Client: The target is an ester cyclase from Nonomuraea roseoviolacea: MLEMQKDVIRRIVREVFEQGNVEVVDELLAEDFVDHSLQHARFFSTASDREGFKQMALMARNGLSGLKAELDLVVAEGDLVAARVLATGVHDGPLMGVPPTGKPVDLADFHYFRFKNGKVSEHWNQFNALEVMQQLGVVPQP

The starting antibody Fv, numbered sequentially along each chain (H: heavy, L: light; target residues take no prefix), is: VH: QVQLQQSGAELVKPGASVKISCKASGYTFTGNWMNWVKQRPGKGLEWIGQILPVFDIINYNGKFKGKATLTADKSSSTAYMQFSSLTSEDSAVYFCARLNQLLSNALDYWGQGTTLTVSS VL: DIQMTQTTSSLSASLGDRVSISCRASQDIRKYLNWYQQKPDGTVKLLIHYSSTLQSGVPSRFSGSGFGTDYSLTITNLEQEDIATYFCQQSFNNPRTFGAGTKLEIK

This is the structural model for those sequences.
């Protein structure tokens, strides 16, 4: 159970985010998938379905070159899996409304995934958008 | 449903100040860049600048820095653009437009425009 | 600043025709090129973003293409409602810049 859930998450990280194979979303996420991520709705204005998830992946890939994502912490209880992803890349395309700066981006990306029938049925995501803006030089460091 | 409602036309004298408003609805105002664009008759479109209300980040086109001032009221979901020391060259239609980060930073919704006439 | 050039200031065409509007950037903008339609009443809407991606609700007779510095908007099966001015705009770098526009008239 947990190893299968981890393998699904590893495939999302590698195939969808690092490789840009967004078609895999239709294989790994349930047809009735819901993204509860407040940041996605409020800051990015994405839809809460599988298409919204694909849009988020494509935005990251289009804005960052050399995108690497490491799944470093995973814990599970029942059908809910919490994961920490460490992501790095270079800001060489438009990202978060900011023109390319050439600066490195380095962030911790936190996720909860709920599984139903071997697929991801629900998702919660948070990353520190202010810290990213600081790395891009758009917001002064404290 | 995204809507951007701008304040009405302004007729002002040279040297005056004016403040144009853009009220947003149907989306999370604070998390999205609001842009301002100038269009003079027979001239193209000129980008004035943008504001991201959640972080109060403002980027100006250098041509408008010191001329235009962008602000936002998060509680009313309203963006403002203020001009000072108006001249006849400031006579134009001014648009607010939302930047969509997921549409390659395109301006996906535009206000109806506000006509500013500076005349002696 | 990145200059955006639309060399054709106006076009006249017949209903049902196919037209193309060109837009050139002064440097590589990596497909961060958007197309807008301004109707005669002054209203502006997004047609295409990222060179070729059609905005939701825009008829499929509109299409975009291009990369690097050279981009185009194509309209097929022209309809009366397509009377408008069309602007390209780069979103790759600040300041954001627009082409001078191409006015489409139908005779």
């Amino acid at each position: 159970m947990l190893e299968m859930q981890k393998d699904v998450i590893r495939r999302i990280v590698r195939e969808v985010f690092e490789q840009g194979n967004v078609e895999v979303v239709d294989e790994l996420l349930a047809e009735d998938f819901v993204d509860h991520s407040l940041q996605h709705a409020r800051f990015f204005s994405t839809a809460s379905d599988r298409e919204g998830f694909k849009q988020m992946a494509l935005m990251a890939r289009n804005g960052l070159s050399g995108l690497k994502a490491e799944l470093d912490l995973v814990v599970a209880e029942g059908d809910l899996v919490a994961a920490r992803v460490l992501a790095t890349g270079v800001h060489d395309g438009p990202l978060m409304g900011v023109p390319p700066t050439g600066k490195p981006v380095d962030l911790a990306d936190f996720h909860y995934f709920r599984f139903k029938n071997g697929k991801v049925s629900e998702h919660w995501n948070q990353f520190n958008a202010l810290e990213v803006m600081q790395q891009l030089g758009v917001v002064p460091q404290p | 449903q995204v809507q951007l409602q701008q304040s009405g036309a302004e007729l002002v004298k040279p040297g005056a100040s004016v403040k144009i408003s853009c009220k947003a609805s149907g989306y999370t105002f604070t998390g999205n860049w609001m842009n301002w664009v100038k269009q003079r008759p027979g001239k193209g479109l000129e980008w004035i600048g943008q504001i991201l209300p959640v972080f109060d980040i403002i980027n100006y086109n250098g041509k408008f820095k010191g001329k235009a001032t962008l602000t936002a009221d998060k509680s009313s979901s309203t963006a403002y653009m203020q001009f000072s020391s108006l001249t006849s060259e400031d006579s134009a239609v001014y648009f607010c437009a939302r930047l969509n980060q997921l549409l390659s930073n395109a301006l996906d919704y535009w206000g109806q425009g506000t006509t500013l006439t500076v005349s002696s | 600043d990145i200059q955006m050039t639309q060399t054709t200031s106006s076009l006249s065409a017949s209903l049902g025709d196919r037209v193309s509007i060109s837009c050139r950037a002064s440097q590589d903008i990596r497909k961060y090129l958007n197309w807008y339609q301004q109707k005669p009443d002054g209203t502006v809407k997004l047609l295409i973003h990222y060179s070729s991606t059609l905005q939701s609700g825009v008829p499929s007779r509109f299409s975009g293409s291009g990369f690097g510095t050279d981009y185009s908007l194509t309209i097929t099966n022209l309809e009366q409602e397509d009377i408008a001015t069309y602007f390209c705009q780069q979103s790759f770098n600040n300041p954001r810049t627009f082409g001078a526009g191409t006015k489409l008239e139908i005779k």

Consultant: Every structure and outcome here is predicted by computation, and none is measured.

Client: The first trial is L:S91->R, in CDR-L3, where serine grazes P94. Stronger binder, weaker binder, or no change?

Consultant: Much weaker, by prediction. The variant has no reliable pose, so its contacts are unknown. A long, charged side chain may simply not fit beside P94.

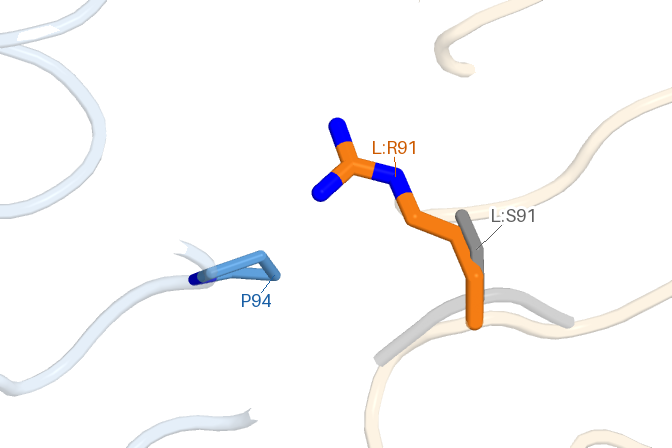
L:S91->R near P94, with the variant overlaid on the earlier pose, the old side chain gray, the new one orange and the target blue. These views use one predicted model apiece and draw its polar contacts as dashes; the text follows the consensus of the predictions, so the two can differ.

Client: L:Y32, in CDR-L1, rests on P94 and hydrogen-bonds to the N62 backbone. Would L:Y32->R make a poorer binder?

Consultant: Yes, a far poorer one is predicted, again with an uncertain pose. Arginine probably cannot replace an aromatic ring against proline.

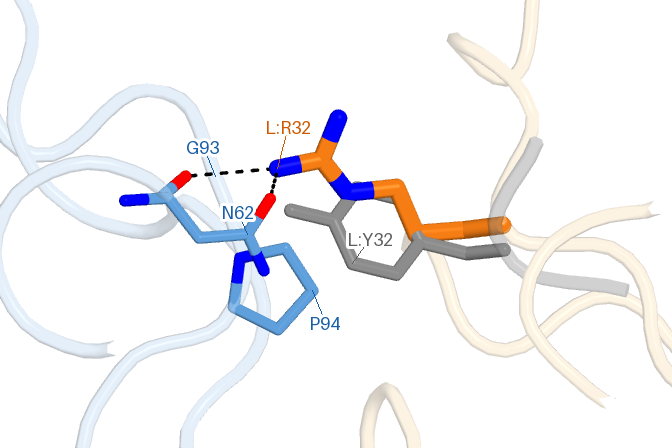
L:Y32->R with N62, G93 and P94.

Client: H:F55, in CDR-H2, nestles against F43, A129, L130 and M133. What does H:F55->I do to affinity?

Consultant: It lowers predicted affinity. Isoleucine only skims L130 and M133, and seems too small for this hydrophobic patch, despite contacts gained elsewhere.

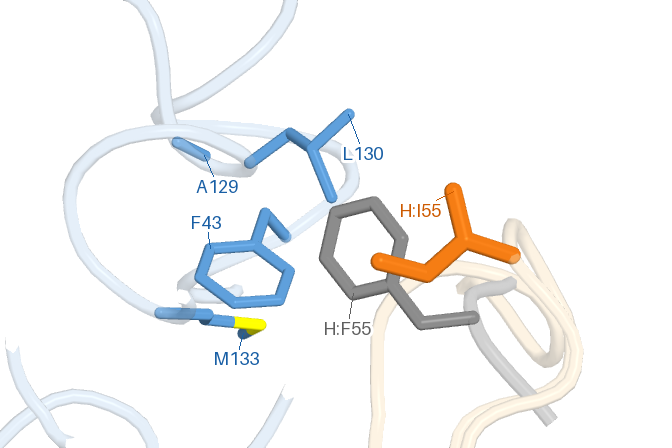
H:F55->I with F43, A129, L130 and M133.

Client: Consider L:N93->M, in CDR-L3, where asparagine brushes P99. Does it raise, lower or preserve binding?

Consultant: It preserves modelled binding. Methionine touches P99 just as lightly, so its hydrophobicity apparently goes unused. The starting design remains the best so far.

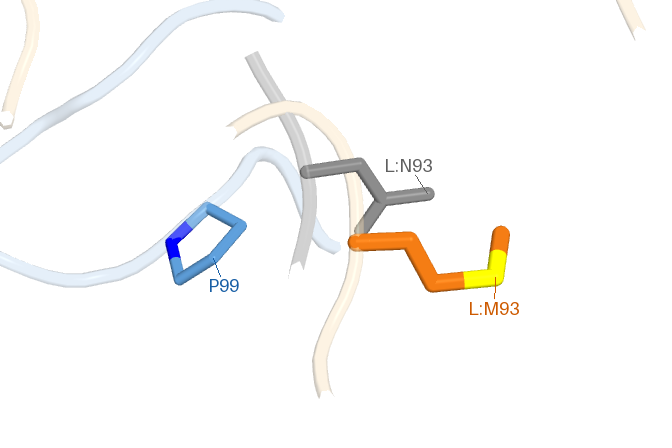
L:N93->M with P99.

Client: H:G31, in CDR-H1, lightly touches R42 and F43. What is the effect of H:G31->I?

Consultant: Negative, as predicted. Isoleucine presses against both, but H:F55 loses its contact with F43, and H:Q101 its hydrogen bond to that residue's backbone. The branched side chain may unsettle its neighbours.

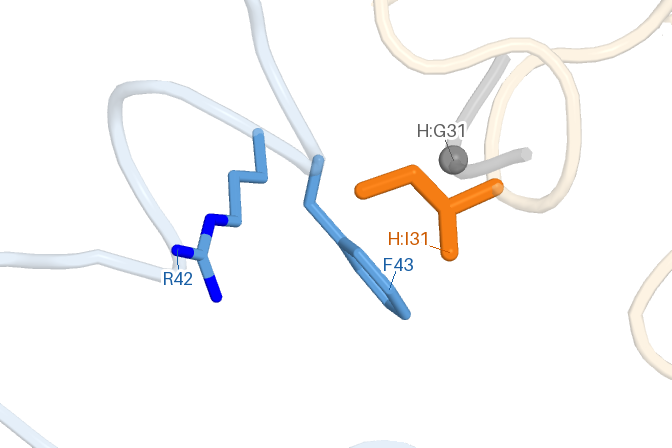
H:G31->I with R42 and F43.

Client: Back at the asparagine brushing P99, how would you characterise L:N93->D?

Consultant: Improved predicted binding, so it is carried forward. Aspartate still only brushes P99, while H:I57 gains M133 and H:N32 loses its hydrogen bond to S45. These contacts don't explain the gain.

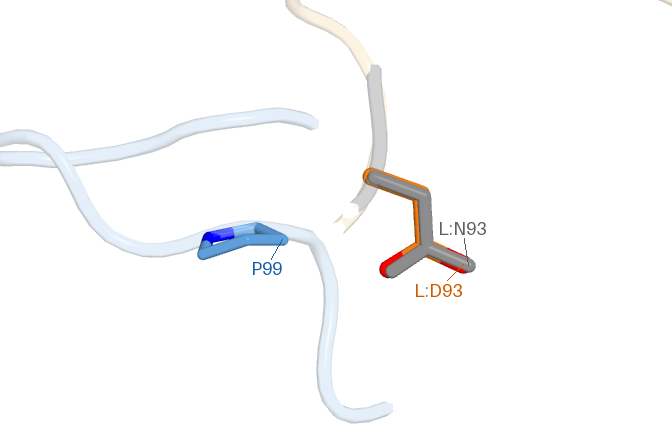
L:N93->D with P99.

Client: Next is H:F55->L, replacing the ring against F43, A129, L130 and M133. Stronger, weaker or unchanged?

Consultant: Predicted to be weaker than the best design so far. Leucine loses F43 and only grazes the others. With isoleucine also falling short, the patch seems to need the broad aromatic ring.

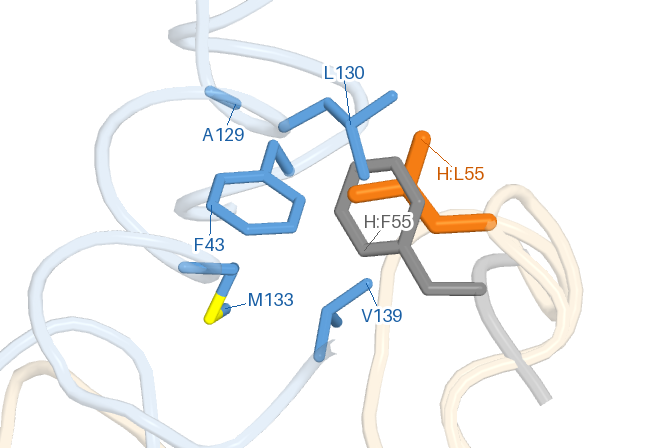
H:F55->L with F43, A129, L130, M133 and V139.

Client: Suppose H:G31->I replaces the glycine skimming R42 and F43, now alongside L:D93. Is the binder poorer?

Consultant: Yes, the model again makes it poorer. Isoleucine meets F43, but H:F55 loses A129 and M133, and H:I57 loses M133. CDR-H2 appears to pay for the new contact.

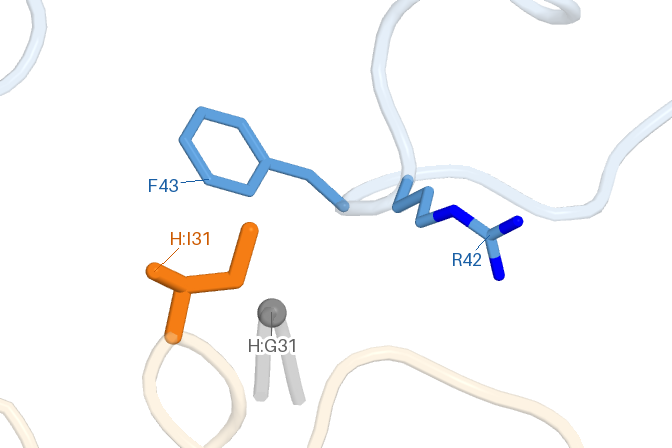
H:G31->I with R42 and F43.

Client: What does H:G31->P, at that same glycine, do to affinity?

Consultant: It lowers the expected affinity. Proline lies against R42 and F43, yet H:F55 slips off F43 and A129. Its rigid backbone may shift the neighbouring loop.

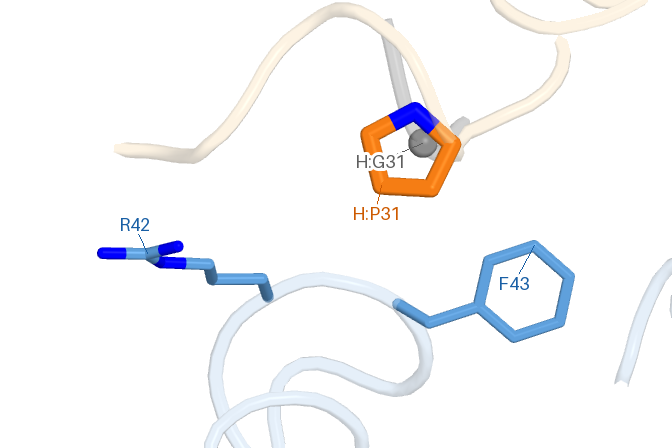
H:G31->P with R42 and F43.

Client: Consider H:G31->Y there instead. Does it raise, lower or preserve binding?

Consultant: It preserves predicted binding. Tyrosine settles against R42 and F43 with no contacts lost elsewhere, perhaps because a flat ring fits more easily. With no clear gain, glycine stays.

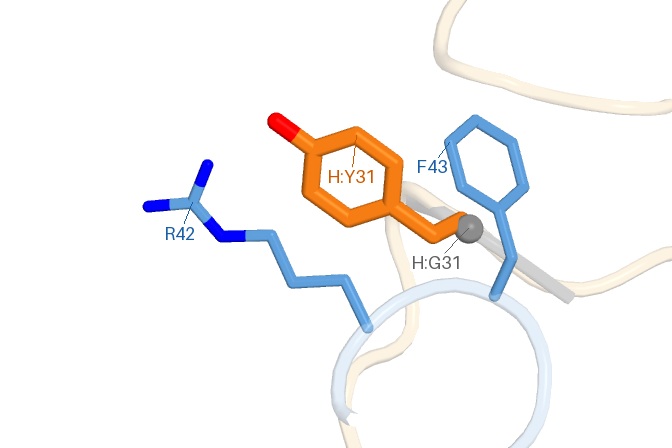
H:G31->Y with R42 and F43.

Client: H:L102, in CDR-H3, sits against F44, T46 and M59. Your word for H:L102->Q?

Consultant: Negative, in the model. Glutamine keeps T46 and M59 but loses F44. A polar amide probably suits this largely oily surface less well.

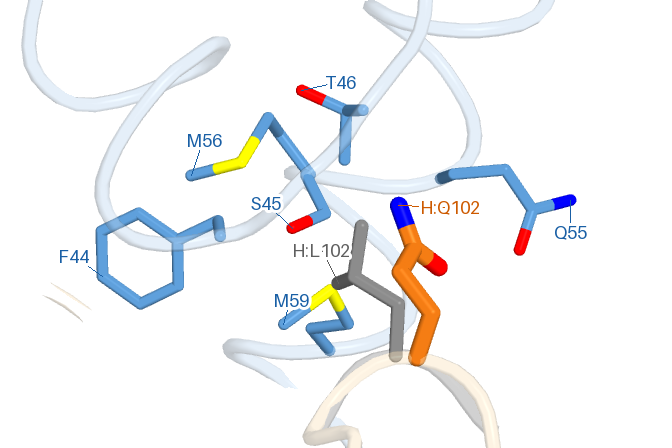
H:L102->Q with F44, S45, T46, Q55, M56 and M59.

Client: H:L52, in CDR-H2, leans on F43. Characterise the outcome of H:L52->V.

Consultant: Impaired binding is predicted. The shorter valine hardly reaches F43. A new salt bridge from L:R30 to D92 and a restored hydrogen bond from H:N32 to S45 apparently don't compensate.

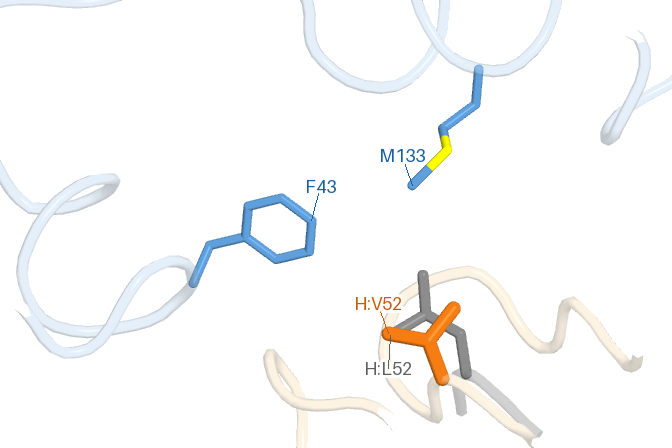
H:L52->V with F43 and M133.

Client: L:N94, in CDR-L3, lies against P99. Is L:N94->E stronger, weaker or no change?

Consultant: No change in predicted binding, so asparagine stays. Glutamate keeps the P99 contact, which suggests that it doesn't depend on the amide.

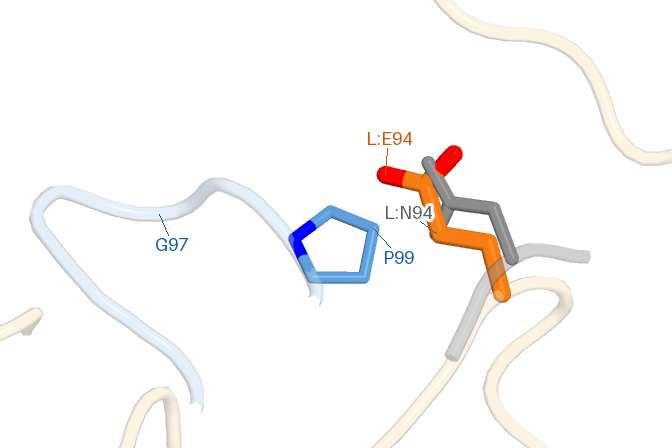
L:N94->E with G97 and P99.

Client: L:F92, in the same loop, covers P94 and P100. Would L:F92->L make a poorer binder?

Consultant: No, it is modelled as about equally good, and isn't kept. Leucine holds P100 and gives up P94, so the full ring seems dispensable here.

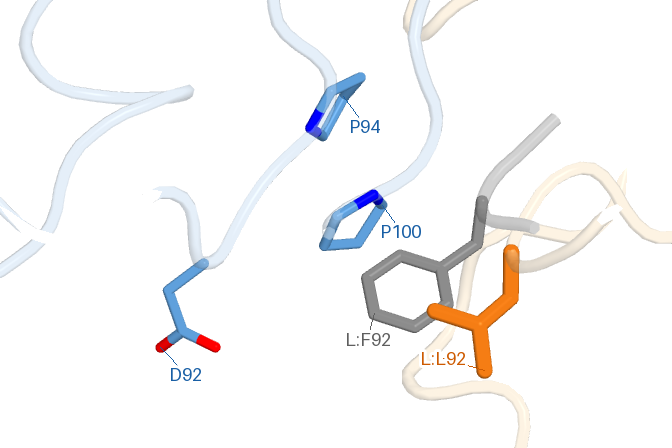
L:F92->L with D92, P94 and P100.

Client: H:Q101, in CDR-H3, hydrogen-bonds to the F43 backbone and contacts F44 and M96. What does H:Q101->M do to affinity?

Consultant: It raises predicted affinity, and joins L:D93 in the best design so far. Methionine forgoes the hydrogen bond but keeps F44 and M96. Those nonpolar neighbours probably prefer it to an amide, which is costly to strip of water.

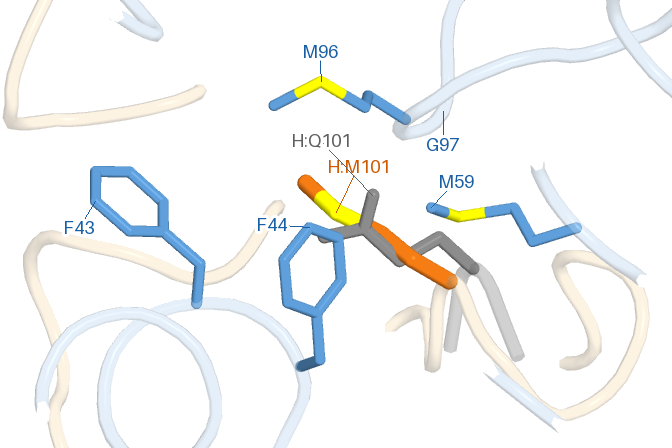
H:Q101->M with F43, F44, M59, M96 and G97.

Client: Consider L:Y32->G, where tyrosine now just rests on P94. Does it raise, lower or preserve binding?

Consultant: It lowers computed binding. Glycine makes no lasting target contact, and L:Y50 meets P94 instead. As with arginine, losing the ring is the likely cost.

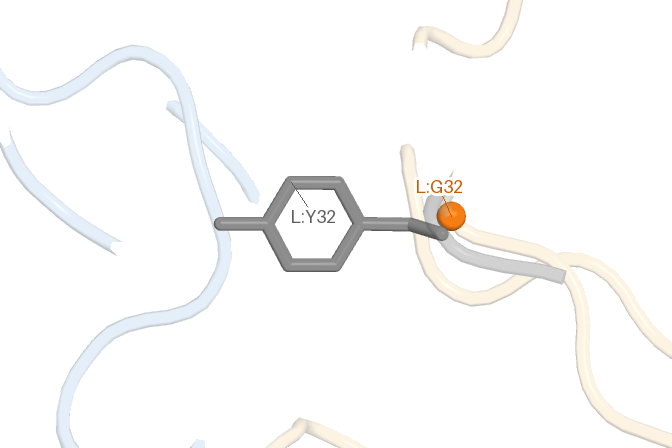
L:Y32->G, with the old binder overlaid on the new pose and no target residue near enough to draw.

Client: With H:M101 present, H:G31 still only skims R42 and F43. What is the effect of H:G31->Y?

Consultant: Positive, by prediction, and it is kept. Tyrosine lies against both, and H:M101 now also meets F43. This change was neutral with H:Q101, so the two residues may cooperate in enclosing F43.

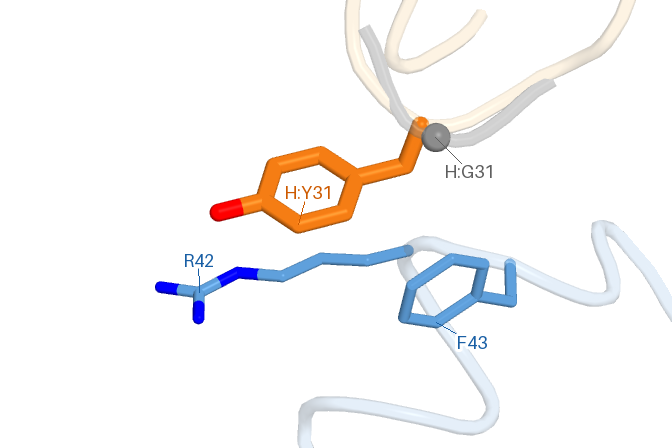
H:G31->Y with R42 and F43.

Client: Which design is best overall?

Consultant: The one combining L:N93->D, H:Q101->M and H:G31->Y. It has a confidently modelled interface and is predicted to bind far better than the start: VH: QVQLQQSGAELVKPGASVKISCKASGYTFTYNWMNWVKQRPGKGLEWIGQILPVFDIINYNGKFKGKATLTADKSSSTAYMQFSSLTSEDSAVYFCARLNMLLSNALDYWGQGTTLTVSS VL: DIQMTQTTSSLSASLGDRVSISCRASQDIRKYLNWYQQKPDGTVKLLIHYSSTLQSGVPSRFSGSGFGTDYSLTITNLEQEDIATYFCQQSFDNPRTFGAGTKLEIK

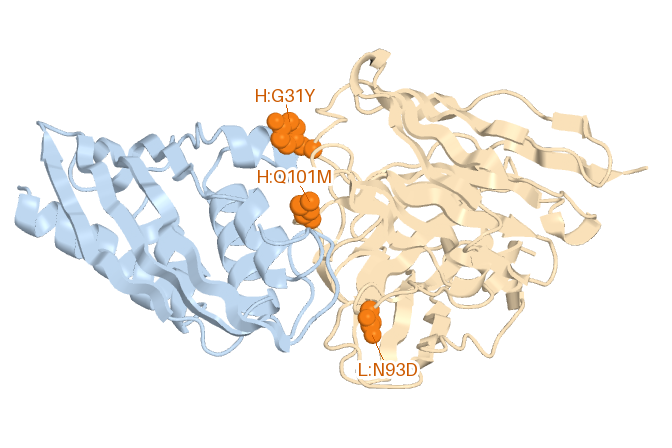
The final complex, with the target pale blue, the binder pale orange and the side chains that differ from the start as orange spheres.

Client: What does this target want from a binder?

Consultant: The predictions favor close hydrophobic packing around F43 and F44. That means phenylalanine at H:55, spanning F43 and the A129, L130 and M133 patch, leucine at H:52 and H:102, and methionine at H:101. Given that methionine, they favor tyrosine at H:31, against R42 and F43.

On the target loop from P94 to P100, they favor tyrosine at L:32, serine over arginine at L:91 and, for unclear reasons, aspartate at L:93. L:92 tolerates leucine, and L:94 glutamate. H:W33 and L:R96 hydrogen-bond to this loop's backbone in both the starting and final models, though neither is varied.

They disfavor arginine at L:32 or L:91 most strongly, followed by glycine at L:32, smaller side chains at H:52 or H:55, glutamine at H:102, and isoleucine or proline at H:31. A new contact seems worth little when it displaces the packing next door.